# Mutations at the interface of a minibinder and a bacterial DUF1579 protein

Target, a bacterial DUF1579 domain-containing protein: MLAQTLNPFESESSEQSLEVEAGLKAPKDFDFMIGHWQVKHRRLKKRLENCQEWYEFDGTSSTIKTLGGFGNLEDNLLNLSEAYPEESYRALALRSFNEMTQTWSIWWLDARFPDALETPVTGRFTQGIGLFYANDVLHGQNIKVRFKWISSAKSPRWEQAFSTDDGTTWETNWIMEFSPL

Starting minibinder, 64 residues: MSERERRRMRRRLRAVVDGRSPLAADLRDSLTPDDRELVRLMLAGRITPEQEAALRKLIRYSPF

Structure prediction before any mutation:
């Protein structure tokens, strides 16, 4: 392994090394999310109707690194109701970094539809704020979807918003507030 | 979707139609006519793959 510093007579410490160097170049943008979290959820009752009413519920989230540090996997429990436990569900967020474009992609897999991996949102962080976008359809209407991540060591925040005017105005419809377990 | 998973989804959707919880009742009352038809087709076992994809978006983006 050490001979992999591209010089055949060099010591072990350098060449082990091609994999370690790749790991050292891994993006740190989502490092704040690695771990286990309590999550406070708010979801807008009606989307794209100027609704001001929200559901609130709790959840958990656990995120681990994968892809040698170039990705991560978050497992969410959305605990919508203690009185109606059948309304609770799990979902995954898989995130992967593309070195060529310097962008992240984020896929959502809802366990209620285990065969249906959602179209990814794509984007990047700037100064601790991550903005990620996709086009989608709801009620037969074209929408743009935005995820916003606000990095924090102690209280990360995530928001989802929709736009029906190609990103000119946005309605936030889902908020997650994280606190350490 | 497996038949077991479809049975679980149909049970969940029947609870929505019947308004069995406050969340279920609010979701029921917020459905458009086209959304109600997707729910009906799933409950009847007559949903196409394209209609199932549309139903999935409805559920994914609802507070349900």

The target site combines strand residues, including Arg43, Tyr55, Asp136, Leu138 and Phe162, with loops bearing Arg47, Tyr84, Arg112 to Glu118, and His139. The binder's first helix lies against the Phe113 loop, its second meets Tyr55, and its third reaches His139. Its fourth helix and tail extend across Phe113, Glu118, Asp136 and Arg43.

All structures and binding effects here are computed, so they are plausible estimates rather than measurements. Each round mutates the template, the best design so far.

## R12L

R12L is predicted to strengthen binding and enters the template. Binder Arg12, in helix 1, hydrogen-bonds to the backbone of target Glu86 but lies against the positively charged target Arg112. Leucine only grazes target Arg112 and Phe113, so relief of charge repulsion probably outweighs the lost bond.

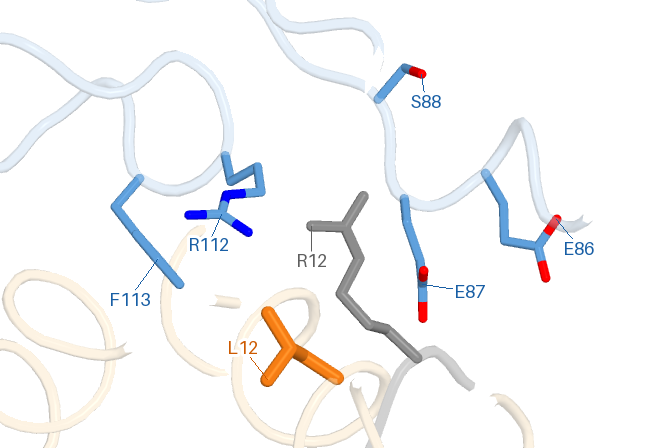
R12L near target Glu86, Arg112 and Phe113, with the old side chain gray, the new one orange and target residues blue. In every panel, a dashed line is a polar contact in that particular model; the description keeps to bonds found in a majority of the models.

## L58V+R60K+Y61F

L58V+R60K+Y61F ranks far worse, and the template stands. In helix 4, Phe61 keeps much of the tyrosine's contact, including target Leu138 and Phe162, but lacks the hydroxyl that bonds to target Asp136. Binder Lys60 forms salt bridges with target Glu118 and Asp136, while binder Lys57 loses its bridge to Glu118 and Val58 makes no lasting contact. The missing hydroxyl is a plausible cause, although it is not tested alone.

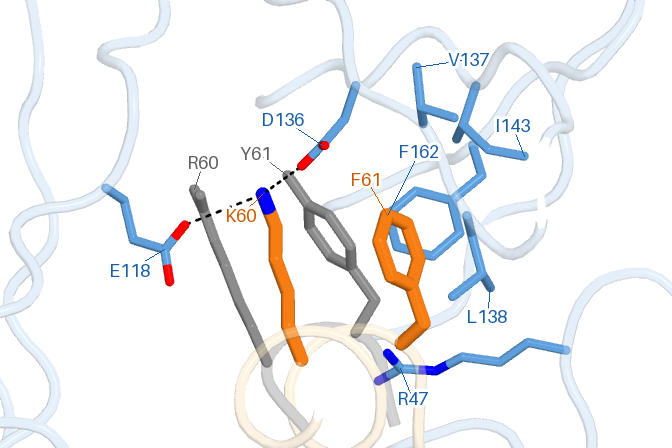
Y61F and R60K among target Arg47, Glu118, Asp136, Leu138 and Phe162.

## L23E+D35E+F64L

The calculation favors L23E+D35E+F64L, and all three mutations are carried forward. In helix 3, the longer Glu35 adds a bond to the backbone of target His139 and rests against that residue. The binder's terminal Leu64 keeps the contacts with target Glu87 and Arg112 and adds a backbone bond to Arg43. In helix 2, Glu23 gives up target Leu80 and sits near the like charge of Glu87, but gains a backbone bond to Tyr55. The added hydrogen bonds may jointly explain the gain.

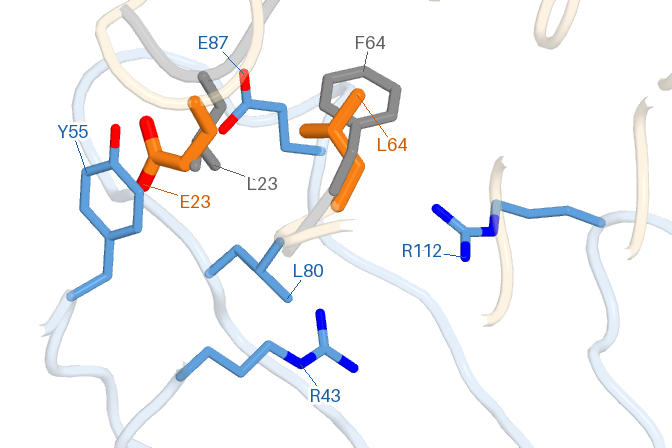
F64L and L23E with target Arg43, Tyr55, Leu80, Glu87 and Arg112.

## E5S

E5S ranks about level with the template and is not retained. Glutamate and serine both touch target Pro114 from helix 1, suggesting that this contact needs neither length nor charge.

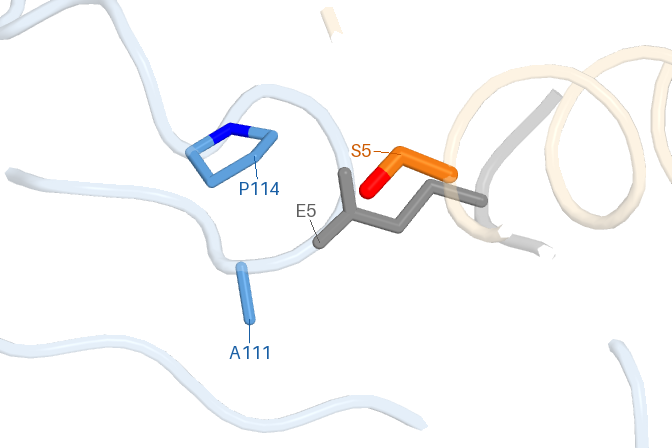
E5S beside target Ala111 and Pro114.

## A54R+P63V

A54R+P63V is expected to give a stronger binder and becomes the template. Neither alanine nor arginine at binder position 54 makes a persistent target contact. In the tail, Val63 preserves proline's backbone bond to target Arg43 and its contacts with Lys45 and Tyr55, but loses Arg47. The contacts do not explain the improvement.

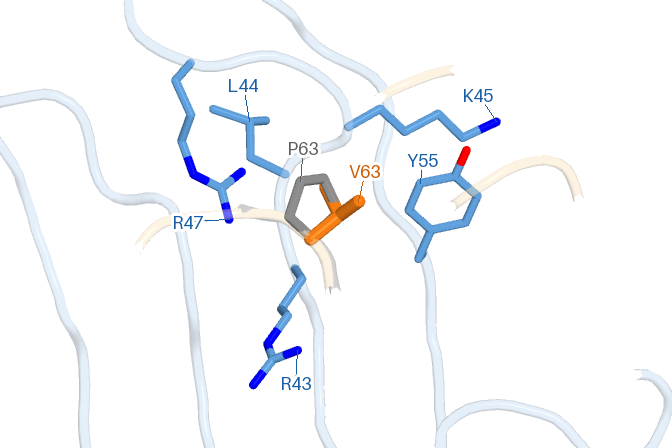
P63V with target Arg43, Lys45, Arg47 and Tyr55.

## E5S+R8N+M9L

E5S+R8N+M9L ranks better, and the template takes all three helix 1 mutations. Binder Ser5 now meets target Phe113 and hydrogen-bonds to Asp115, which also gains bonds from binder Ser2. Binder Asn8 bonds to the target backbone at Arg112, whereas arginine reached Ser88. Binder Leu9 retains methionine's contact with target Phe113 but not Arg112. Since E5S alone made no clear difference on an earlier template, the gain probably involves the other mutations or the combination.

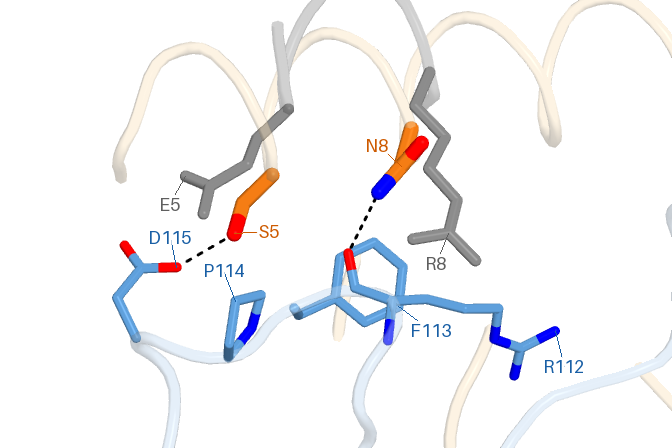
E5S and R8N along target Arg112, Phe113, Pro114 and Asp115, with the old binder laid onto the new pose.

## E35R

E35R is predicted to weaken binding and is dropped. Binder Arg35 still touches and hydrogen-bonds to target His139, but loses glutamate's bond to its backbone. Binder Thr32 also leaves His139. An acidic hydrogen-bond acceptor seems to suit this loop better than a long, positive donor.

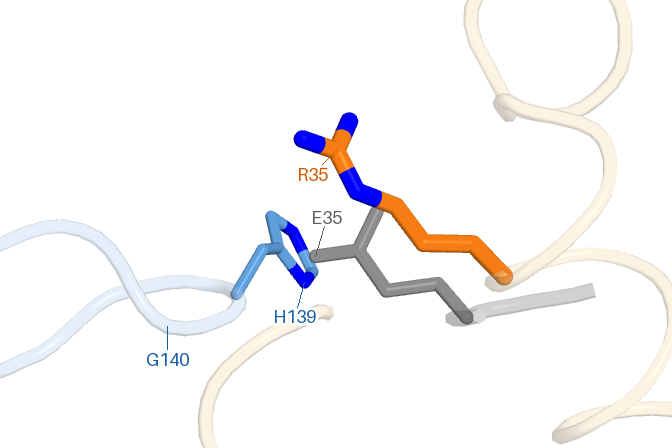
E35R next to target His139 and Gly140.

## R20L

R20L leaves the ranking essentially unchanged, so the template keeps arginine. This binder loop position trades a backbone bond to target Tyr84 for a glancing contact, which suggests that the bond contributes little.

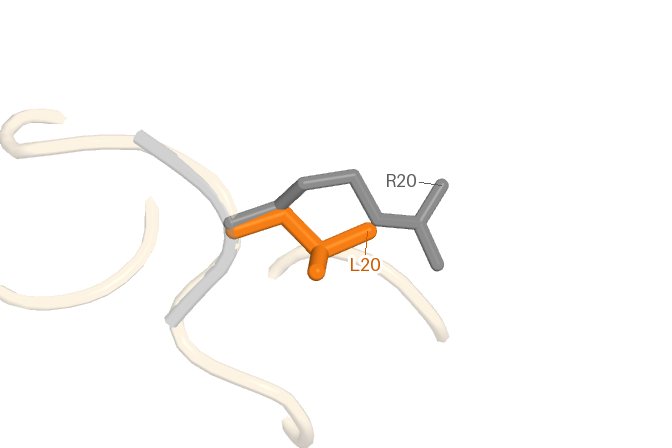
R20L, with no target residue close enough to be drawn.

## E23K+K57Y

E23K+K57Y is strongly disfavored by the calculation and is discarded. Binder Lys23 leaves target Tyr55 for Glu86. In helix 4, Tyr57 forfeits lysine's salt bridge to target Asp136 and finds no stable partner. Either loss could matter, and the paired mutations do not separate them.

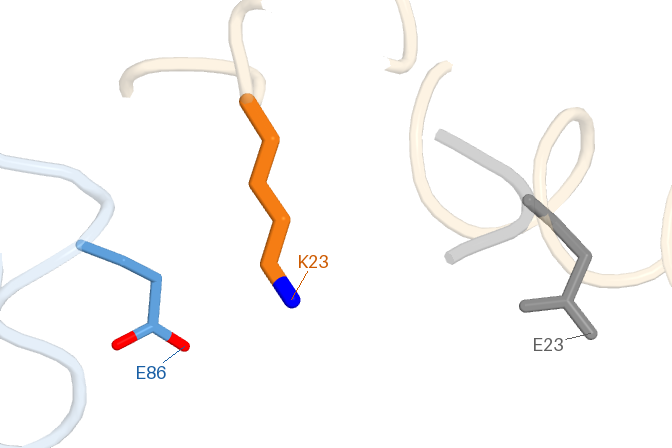
E23K near target Glu86, with the old binder superimposed on the new pose.

## R4Y+E23Q+L58A

R4Y+E23Q+L58A ranks worse, leaving the template in place. Binder Gln23 stays against target Tyr55 without the backbone bond. Binder Tyr4 and Ala58 lose faint contacts with target Ala111 and His139, respectively, and binder Ser2 no longer bonds to target Asp115. The cost may be spread over several of these changes.

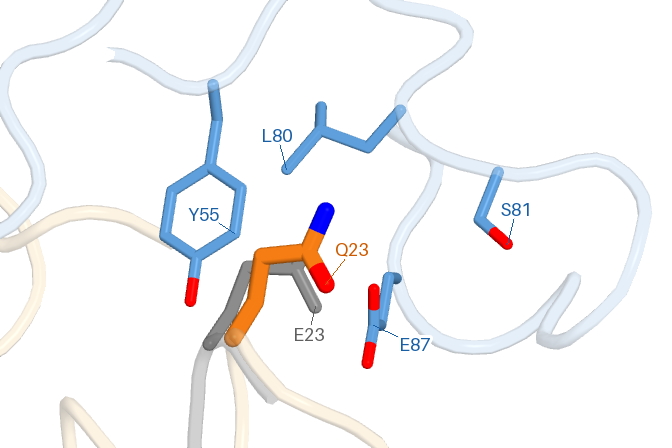
E23Q among target Tyr55, Leu80, Ser81 and Glu87.

## R20A+E35D+V63A

The calculation neither favors nor disfavors R20A+E35D+V63A, which is not adopted. Binder Ala20 loses the backbone bond to target Tyr84, while binder Asp35 still bonds to target His139, though not to its backbone. Binder Ala63 preserves valine's contacts with target Arg43 and Tyr55, so a small side chain appears sufficient there.

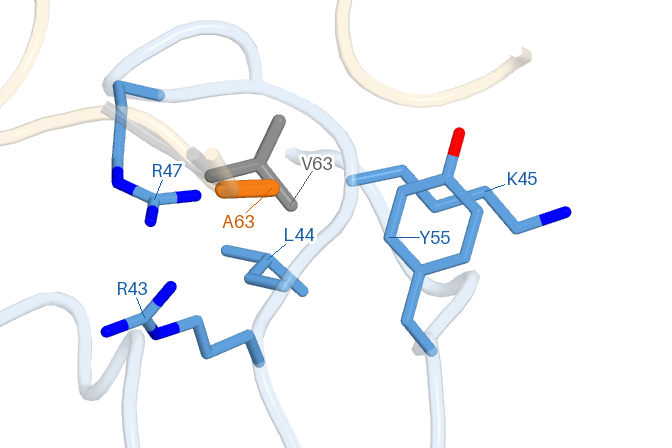
V63A with target Arg43, Lys45, Arg47 and Tyr55.

## E23A

E23A has little predicted effect on binding, and the template retains glutamate. Binder Ala23 keeps both the backbone bond and the close contact with target Tyr55. The carboxylate thus appears dispensable, and removing it from beside target Glu87 brings no evident benefit.

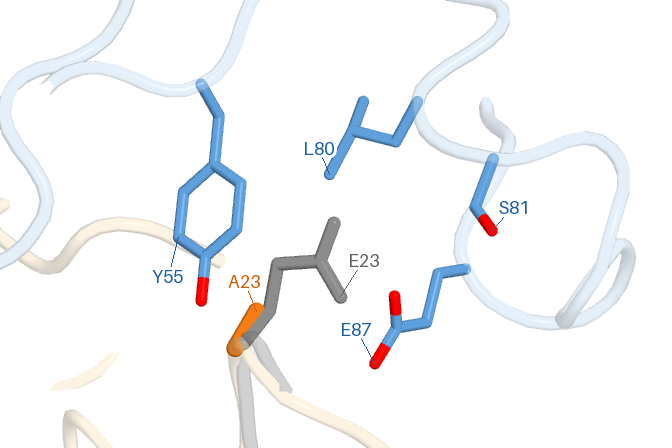
E23A beside target Tyr55, Leu80, Ser81 and Glu87.

## E23R+E35D+L58V

E23R+E35D+L58V ranks about the same and is not carried forward. Binder Arg23 still touches target Tyr55, exchanging the backbone bond for a salt bridge to Glu87 and a bond to the Leu80 backbone. Binder Asp35 loses the bond to the target His139 backbone, while binder Val58 settles against that histidine. These gains and losses may be small, or may cancel.

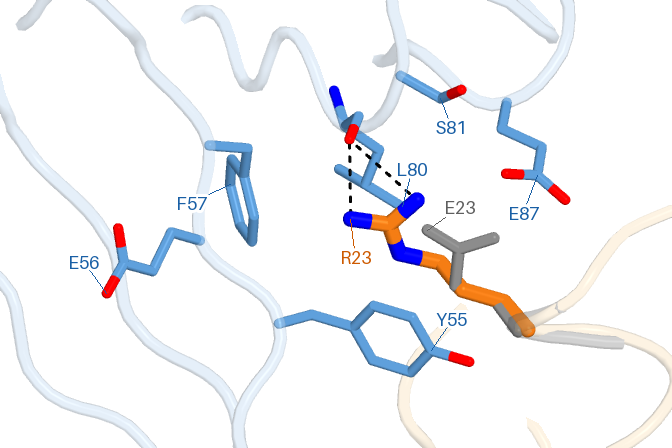
E23R with target Tyr55, Leu80, Ser81 and Glu87.

## L64K

L64K is expected to give a much weaker binder and is rejected. Binder Leu64 lies against target Glu87, with backbone bonds to Arg43 and Arg112. Lysine instead forms salt bridges with target Glu118 and Asp136 and a backbone bond to Arg47. The pose shifts, and binder Ser2 and Ser5 lose contacts with target Asp115 and Phe113. The new charge apparently draws the tail toward the acidic patch at the expense of the wider interface.

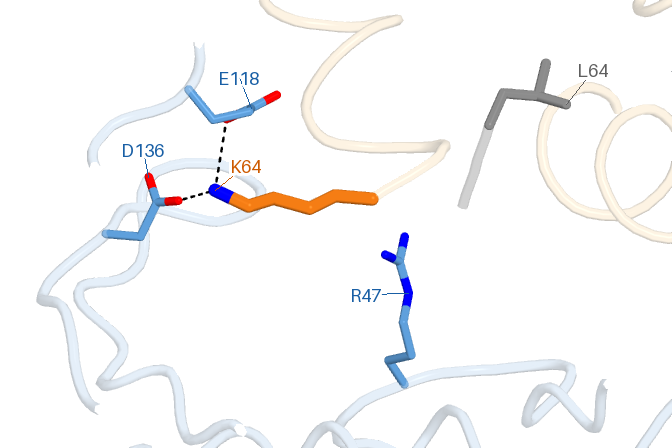
L64K near target Arg47, Glu118 and Asp136, with the old binder overlaid on the new pose.

## E23A+R56Y+S62G

E23A+R56Y+S62G is predicted to weaken binding greatly, and the template stays. In helix 4, Tyr56 remains against target Phe113 and Ala116 but cannot reproduce arginine's salt bridge to Glu118. Binder Gly62 adds a backbone bond to target Arg43, while binder Pro22, Ala23 and Asp26 lose contacts with target Tyr55. Because E23A alone is neutral, the lost charge or a more flexible glycine tail is the likelier cause.

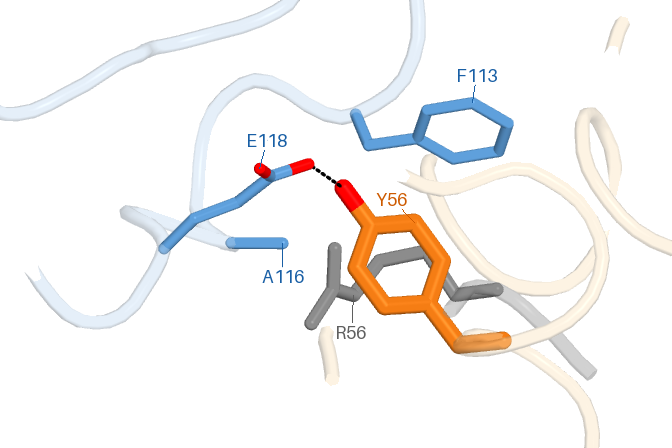
R56Y against target Phe113, Ala116 and Glu118.

## Final design and target preferences

The best design carries E5S+R8N+M9L+R12L+L23E+D35E+A54R+P63V+F64L. It ranks far better than the start, and its interface is predicted with confidence.

Final sequence: MSERSRRNLRRLLRAVVDGRSPEAADLRDSLTPDERELVRLMLAGRITPEQEARLRKLIRYSVL

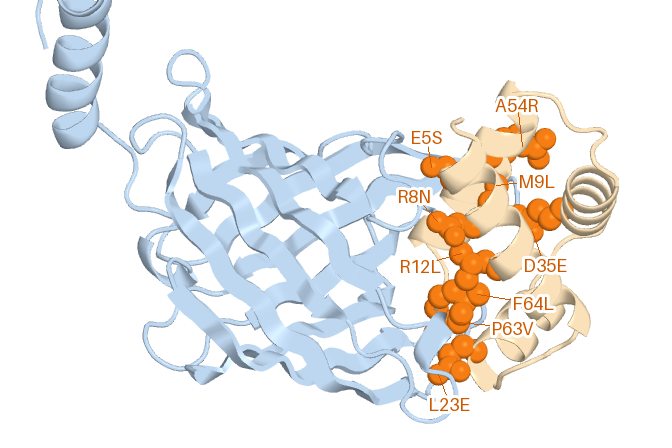
The final complex, with the target pale blue, the binder pale orange and side chains that differ from the start as orange spheres.

The predictions favor nonpolar binder side chains around target Phe113, here Leu9, Leu12 and Ile59, with small polar residues bonding to target Asp115 and the Arg112 backbone. They also favor an acid at binder position 35, facing target His139, and leucine over lysine at position 64. Combined mutations suggest, less directly, keeping binder Arg56 and Lys57 paired with target Glu118 and Asp136, and binder Tyr61 bonded to Asp136 beside target Leu138 and Phe162.

Helix 2 appears to need contact with target Tyr55 more than a particular side chain at position 23, and binder positions 20 and 63 tolerate some variation. The calculation disfavors positive charge at binder positions 12, 35 and 64, even where it creates new salt bridges.